# Mutating a nanobody against a Sphingomonadaceae globin

The target was a globin from Sphingomonadaceae.

Target sequence: MSEANARIELMEAILVRAADALGDLGAPVMKQFYAKYPQARASFEAHGLGDPGRLEASMIDSTLYCIMYWLERPMEIRLILADQVPHHCETLHVELDWFRGLVHAMIEVLEATIPPEDEEARALCRFIRTGLDESTDQAAATIRRRN

Starting nanobody (binder), numbered sequentially along its chain: DVQLVESGGGLVQAGGSLRVSCAASGRLYRLLAIGWFRQAPGKEREFVAAISWFQVSTYYADSVKGRFTISRDSAKNTVYLQMNSLKPEDTAVYYCAAQPLGADGDFHDEDDYDYWGQGTQVTVSS

Modelled complex:
């Protein structure tokens, strides 16, 4: 209980530091993401009808929600991913690697604001990344079953 | 767990300008957005503008688009609503509200905002 609360408080401190240092999390995350997945930009422009910038903002907010609440509400996050991954891949033609890639881009942006000597914060980022990667893999397994 | 305090309301002539402020404190890292709503006497409260907390996205009601500008000073945890070209129909109590980070937020829907300030009166005279 006390250890779990300390991890939640550490994640919150990481987010506060990042927000203070960057002011805007969205632009750097999308830049990192598109550097690795340039094809995703064209896809989001084609499928983000009317407002691609709003689609990007929505994806950033959803990714932040998953990262922020993984420690506190892991089962809720697993259910969200189990619902959203198959839907986006099957209906909206979104690549599975793009879900994983957006989480990774967000974590990398957060890590860039963490002092190199703060191993506890860096370890927490790795723990959350691992948990979300596993959840994404589990959601992808449901696609294989349905196909 | 979030506190919001509005200030800067007052009386202004039609065509004039006024800036209202919303000072936020508490667990701000859990917010999706801070927004402004207004309620004129005898009318329903309506959405005016919102700004996302972790991004620079802004949203406006059609009735104020081009006249009002929402902005944020991250160092002061304060959101501003700059109101230009004011009209008598802009007369209302202006409320600051905060929407928590969630899977399905709608910036226009007051039911998605959990934290509210006490309001500040804006009166636009003819």

All structures were predicted, and every verdict on binding came from scoring those models rather than from measurement.

## Phenylalanine 54 to histidine and phenylalanine 107 to isoleucine

In the binder's CDR2 loop, Phe54 packed against target Ala19, Leu25 and Leu64, while Phe107 in CDR3 had no steady contact. The candidate scored above the starting design and became the template for further mutations.

His54 kept the Leu64 packing and a backbone hydrogen bond to Leu25, and Ile107 stayed off the target. Elsewhere, the binder gained packing on target Leu15, Tyr69 and Ile80 but lost its salt bridges to Glu12. A subtle reseating may have helped, though neither mutation could be credited alone.

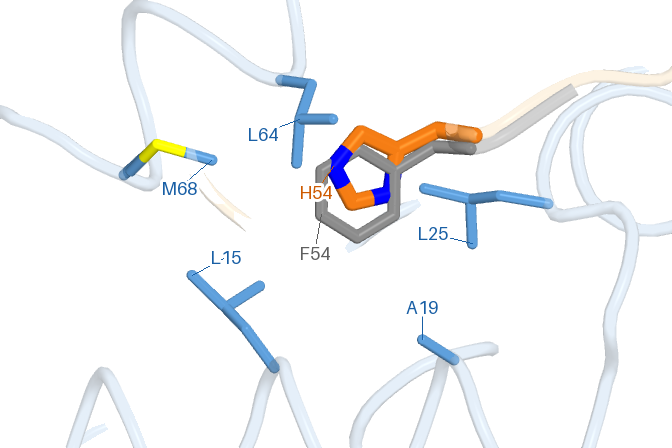
Phenylalanine 54 to histidine, with the old side chain gray, the new one orange, and target residues including Ala19, Leu25 and Leu64 blue. In every panel, a dashed line is a polar contact in that particular model; only those that persist from model to model count as bonds in the text.

## Serine 57 to aspartate and leucine 101 to isoleucine

Binder Ser57 grazed target Ala57, and Leu101 in CDR3 lay against target Asp61, Leu64, Tyr65 and Met68. This pair scored far below the template.

No reliable binding pose emerged. Isoleucine branches closer to the backbone than leucine and may have fitted poorly, but the added charge could also have been responsible.

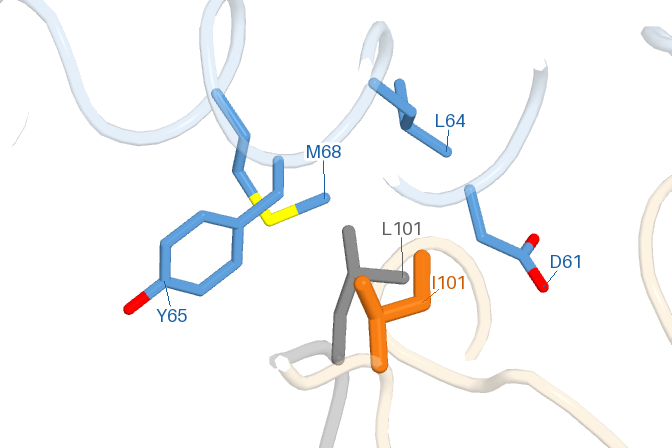
Leucine 101 to isoleucine beside target Asp61, Leu64, Tyr65 and Met68.

## Tyrosine 59 to lysine and leucine 101 to serine

Binder Tyr59 rested on target Arg54, and Leu101 covered the largely hydrophobic patch around target Leu64. The candidate fell far below the template.

The prediction could not place it with confidence. Serine would leave the patch uncovered, and lysine might repel Arg54.

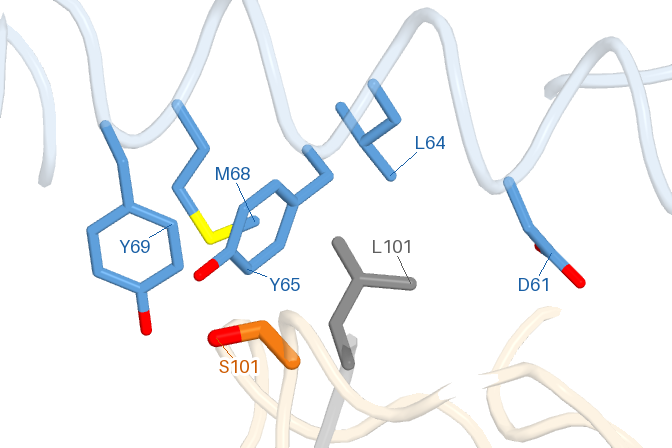
Leucine 101 to serine, overlaid on the template's pose, near target Leu64, Tyr65 and Met68.

## Tyrosine 29 to valine

In CDR1, binder Tyr29 touched target Glu12, Leu15, Val16 and Met68. Valine scored above the template, and this candidate replaced it.

Val29 kept all but the Met68 contact. Binder Arg27 and Arg30 regained their salt bridges to Glu12, and Arg30 no longer sat near the like charge of target Arg73. The smaller side chain probably let the loop settle into better charge pairing.

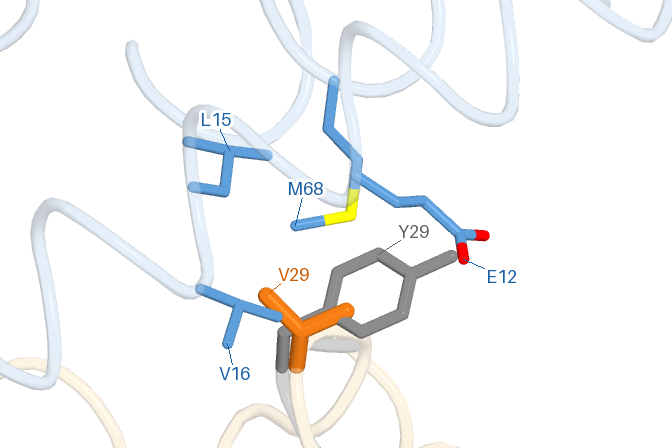
Tyrosine 29 to valine beside target Glu12, Leu15, Val16 and Met68.

## Leucine 32 to tyrosine and threonine 58 to tyrosine

Binder Leu32 packed against target Asp61, and the backbone of Thr58 hydrogen-bonded to target Arg54. The result was a score far below the template's.

Neither tyrosine made steady contact, and the binder shifted, pulling Val29 off the target. One or both rings may have been too bulky for the original pose.

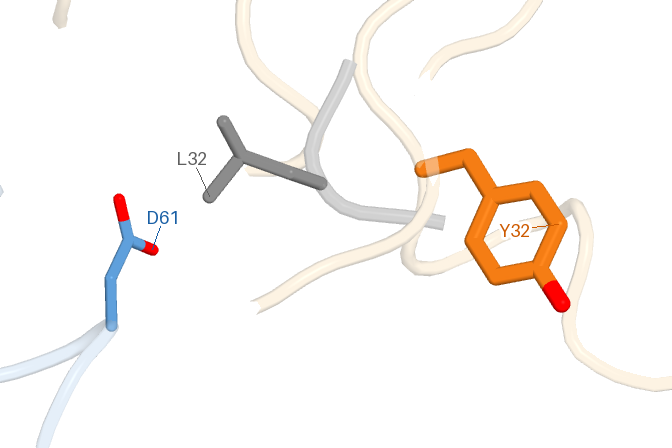
Leucine 32 to tyrosine near target Asp61.

## Alanine 103 to leucine

Binder Ala103 in CDR3 touched target Ile80. With leucine, the candidate scored level with the template, which was kept.

Leu103 also reached target Ser62 and Tyr65, but binder Arg30 lost its packing on Glu12 and its hydrogen bond to Tyr69. The gains and losses may have cancelled.

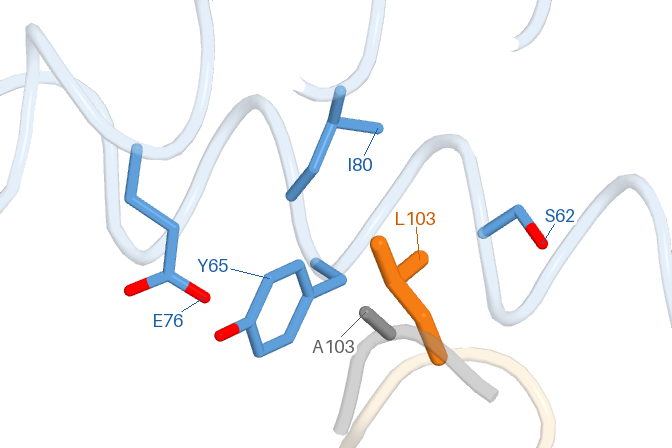
Alanine 103 to leucine beside target Ser62, Tyr65 and Ile80.

## Arginine 30 to glutamine

Binder Arg30 formed salt bridges with target Glu12 and Glu72, hydrogen-bonded to Tyr69 and packed on Met68. Glutamine put the candidate far below the template.

Gln30 only brushed Met68 and Tyr69. Although binder Arg27 picked up a salt bridge to Glu72, this acidic site apparently needed arginine's reach and charge at position 30.

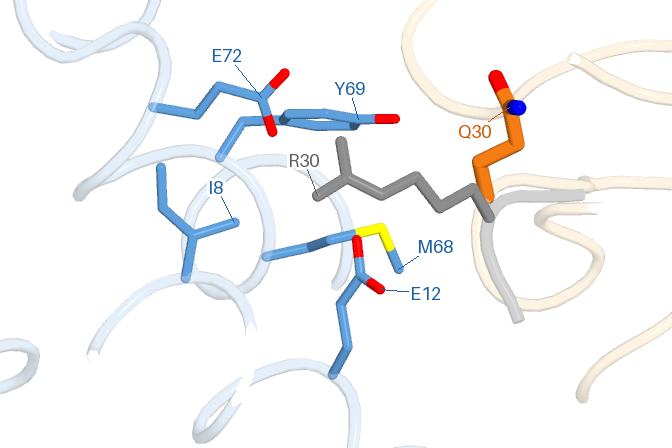
Arginine 30 to glutamine among target Glu12, Met68, Tyr69 and Glu72.

## Leucine 101 to arginine

Binder Leu101 spanned target Asp61, Leu64, Tyr65 and Met68. The arginine candidate scored far below the template.

Of these, Arg101 retained only Tyr65, and the binder moved, dislodging Val29. Even with Asp61 nearby, a long charged side chain seemed unsuited to this mostly nonpolar surface.

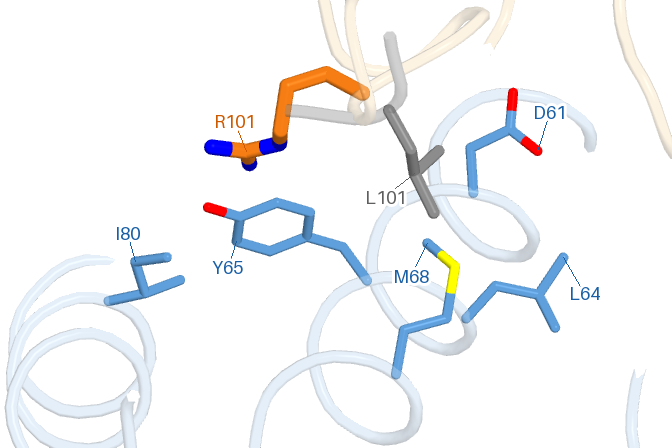
Leucine 101 to arginine beside target Asp61, Leu64, Tyr65 and Met68.

## Glutamine 55 to threonine and glycine 105 to tyrosine

Binder Gln55 packed on target Ala57 and Ile60 and hydrogen-bonded to Asp61 and the Ala57 backbone. Gly105 had no steady partner. Together the mutations scored below the template.

Thr55 touched target Gly26 and Ile60 without either hydrogen bond, and Tyr105 found no lasting contact. Binder Thr58 also lost its bond to Arg54, and Leu101 its packing on Asp61. These combined losses may have mattered, but neither mutation could be singled out.

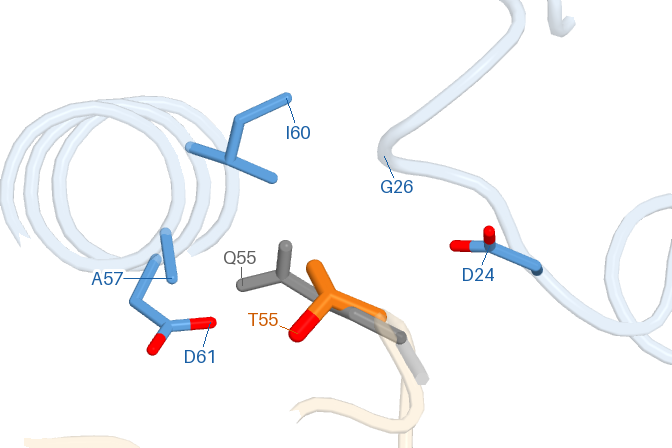
Glutamine 55 to threonine near target Gly26, Ala57, Ile60 and Asp61.

## Valine 56 to tyrosine

Binder Val56 leaned on Asp24 in a target loop. Tyrosine scored about the same as the template and was not adopted.

Tyr56 added packing on target Gly23, whose backbone also accepted a hydrogen bond from binder Arg72. Extra contact with this loop evidently offered little.

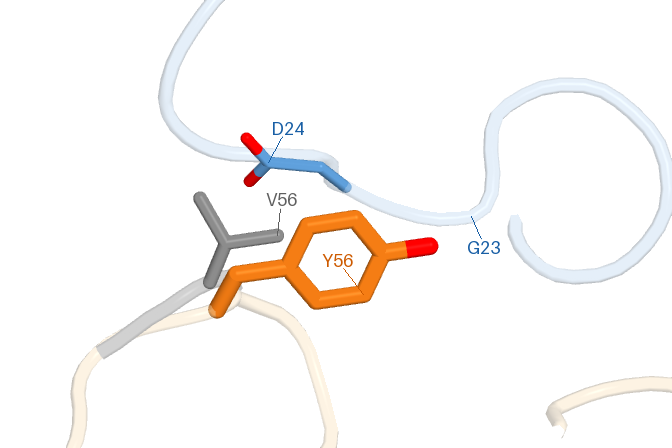
Valine 56 to tyrosine beside target Gly23 and Asp24.

## Serine 57 to tyrosine and alanine 103 to proline

Binder Ser57 made only glancing contact with target Arg54 and Ala57, while Ala103 rested on target Ile80. Scoring above the template, this candidate took its place.

Tyr57 packed on target Gly53, Arg54 and Ala57, and Pro103 reached Tyr65 as well as Ile80, although binder Thr58 lost its backbone hydrogen bond. The aromatic ring may have covered open helix surface while proline stiffened CDR3. Their separate contributions remained unknown.

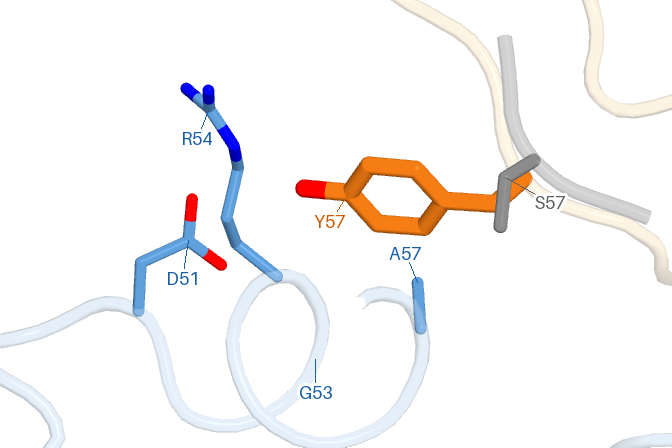
Serine 57 to tyrosine beside target Gly53, Arg54 and Ala57.

## Glutamine 55 to threonine

In the new template, binder Gln55 still hydrogen-bonded to target Ala57 and Asp61. Threonine left the score about even, so glutamine stayed.

Thr55 lost both bonds but kept the packing on Ala57 and Ile60, suggesting that the bonds were dispensable in this setting.

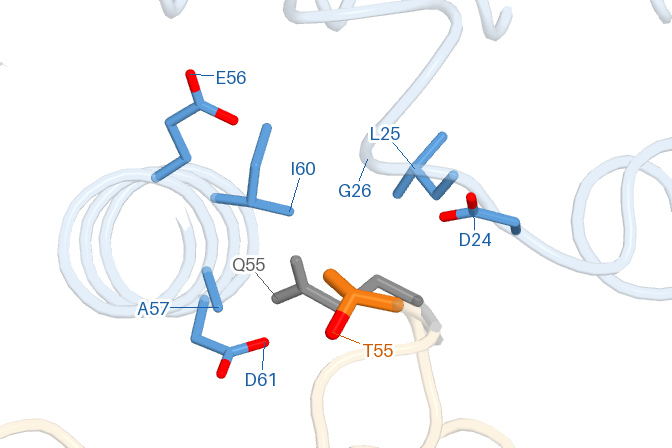
Glutamine 55 to threonine beside target Ala57, Ile60 and Asp61.

## Glycine 105 to tyrosine

Binder Gly105 lacked any steady target contact. The candidate matched the template, which was retained.

Tyr105 hydrogen-bonded to target Asp61, perhaps merely replacing a bond to water. Neither this mutation nor threonine 55 hurt on its own here, so their earlier joint decline may have reflected the combination or the older template.

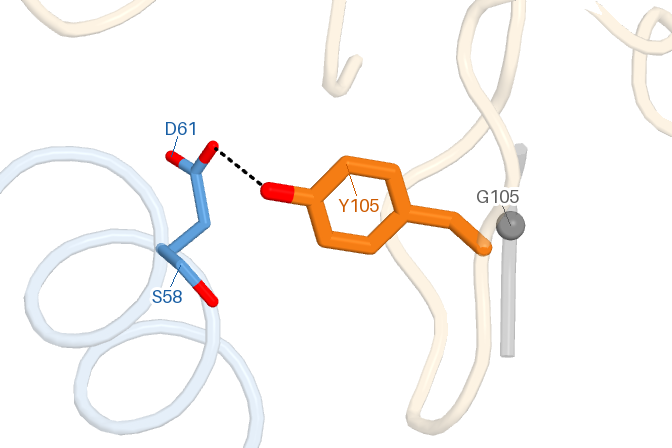
Glycine 105 to tyrosine near target Ser58 and Asp61.

## Histidine 108 to tyrosine

Binder His108 in CDR3 skimmed target Arg54. The score hardly moved, and the template stood.

Tyr108 made equally faint contact, probably lying too far out to matter.

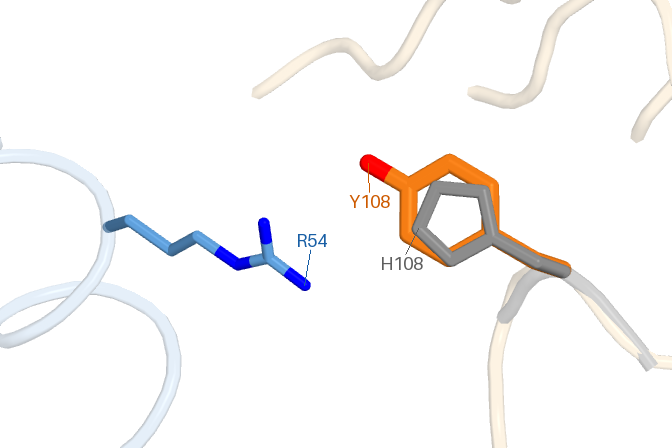
Histidine 108 to tyrosine near target Arg54.

## Leucine 101 to arginine and proline 103 to asparagine

Binder Leu101 lay on target Asp61, Leu64, Tyr65 and Met68, and Pro103 on Tyr65 and Ile80. This candidate came in below the template.

Arg101 held only Tyr65, and Asn103 only Ile80. Lost hydrophobic packing was the likely cause, consistent with the earlier arginine at 101.

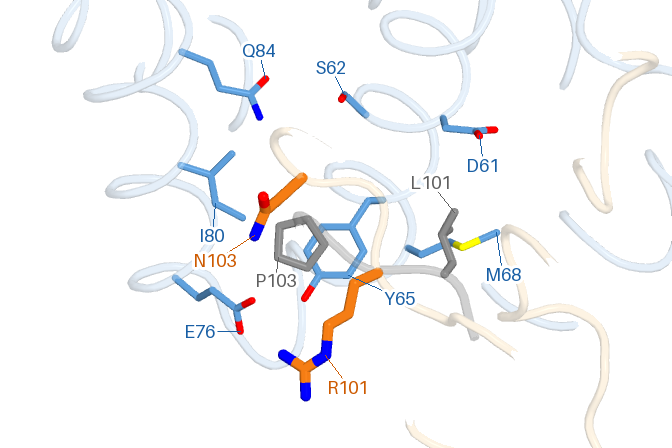
Leucine 101 to arginine and proline 103 to asparagine near target Asp61, Tyr65, Met68 and Ile80.

## Valine 56 to lysine

Binder Val56 packed on target Asp24 and hydrogen-bonded to it through the backbone. Lysine scored far below the template.

Lys56 still touched Asp24 but lost the hydrogen bond and formed no salt bridge. The binder shifted, and Val29 came off the target. The local contacts did not explain so large an effect.

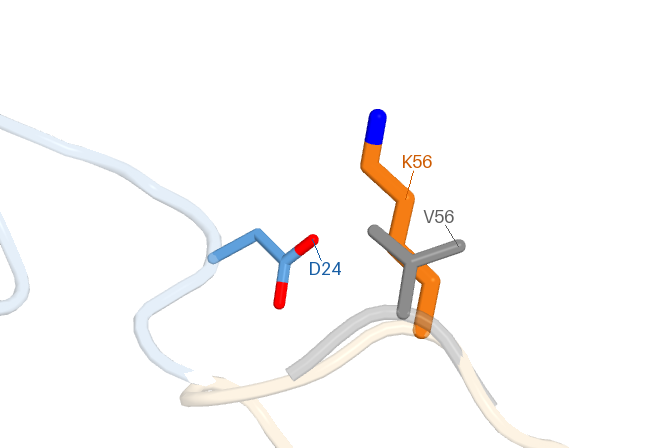
Valine 56 to lysine beside target Asp24.

## Glutamine 55 to threonine and valine 56 to serine

Binder Gln55 contacted target Ala57, Ile60 and Asp61, and Val56 contacted target Asp24. The pair scored on a par with the template and was set aside.

Thr55 kept its packing on Ala57 and Ile60, while Ser56 scarcely reached Asp24. Losing the Asp24 hydrogen bond was therefore unlikely to account for the lysine result by itself.

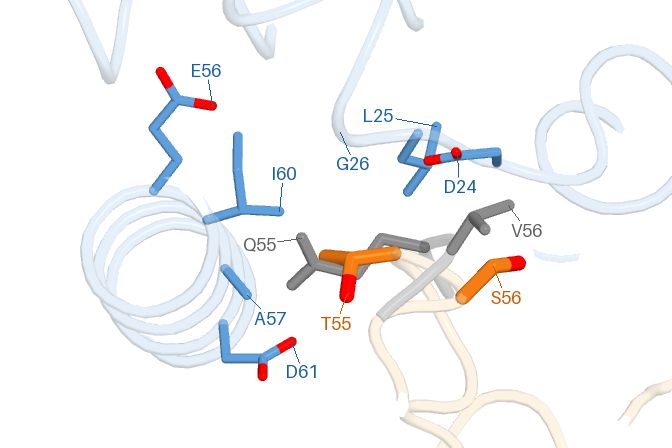
Glutamine 55 to threonine and valine 56 to serine near target Asp24, Ala57, Ile60 and Asp61.

## Glycine 102 to arginine

Binder Gly102 lightly touched target Tyr65. With arginine, the score was essentially unchanged, as was the choice of template.

Arg102 also only grazed Tyr65, its side chain presumably pointing into solvent.

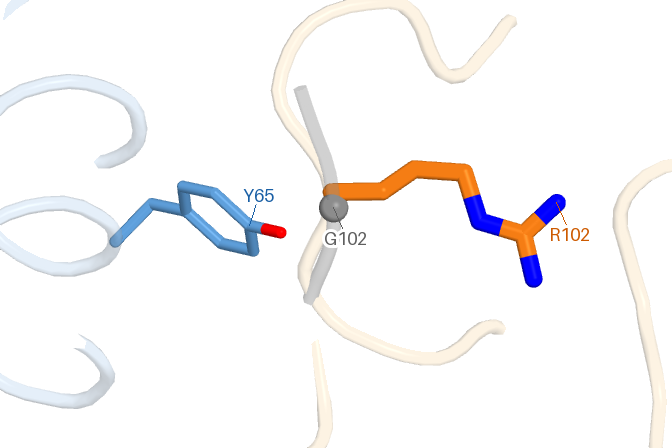
Glycine 102 to arginine near target Tyr65.

## The final design and what the target wants

The best design was the candidate that introduced Tyr57 and Pro103, which also carried Val29, His54 and Ile107. It scored far above the starting nanobody, with a confidently predicted interface.

Final sequence: DVQLVESGGGLVQAGGSLRVSCAASGRLVRLLAIGWFRQAPGKEREFVAAISWHQVYTYYADSVKGRFTISRDSAKNTVYLQMNSLKPEDTAVYYCAAQPLGPDGDIHDEDDYDYWGQGTQVTVSS

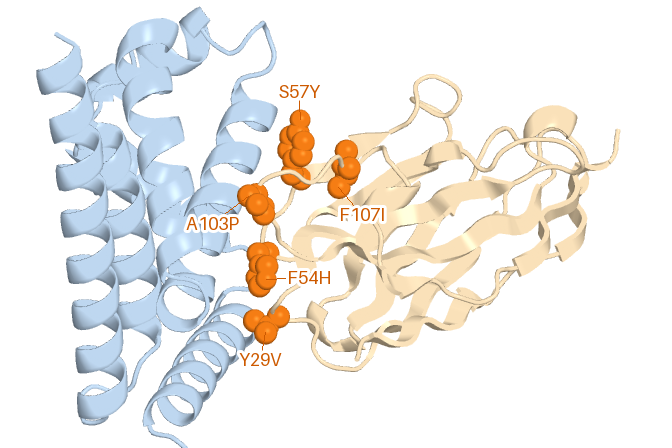
The final complex, with the target pale blue, the binder pale orange and side chains that differ from the start as orange spheres.

The predictions favored arginine at binder position 30, bridging target Glu12 and Glu72, supported by Arg27 and a compact hydrophobic Val29 against target Leu15 and Val16. They also favored leucine at 101 on target Leu64, Tyr65 and Met68, since every candidate that replaced it scored lower.

Around these anchors, the preferred design set His54 against target Leu25 and Leu64, Tyr57 and Tyr59 against Arg54, Leu32 against Asp61, and Pro103 against Tyr65 and Ile80, although these choices were tested only in pairs. Binder positions 55, 102, 105 and 108 tolerated the single mutations tried, and 56 accepted tyrosine or serine.

The models argued against removing the charge at 30, placing arginine at 101 or lysine at 56, and putting tyrosines at both 32 and 58. Added contacts alone often left predicted binding unchanged, while every candidate that shifted the pose scored far lower.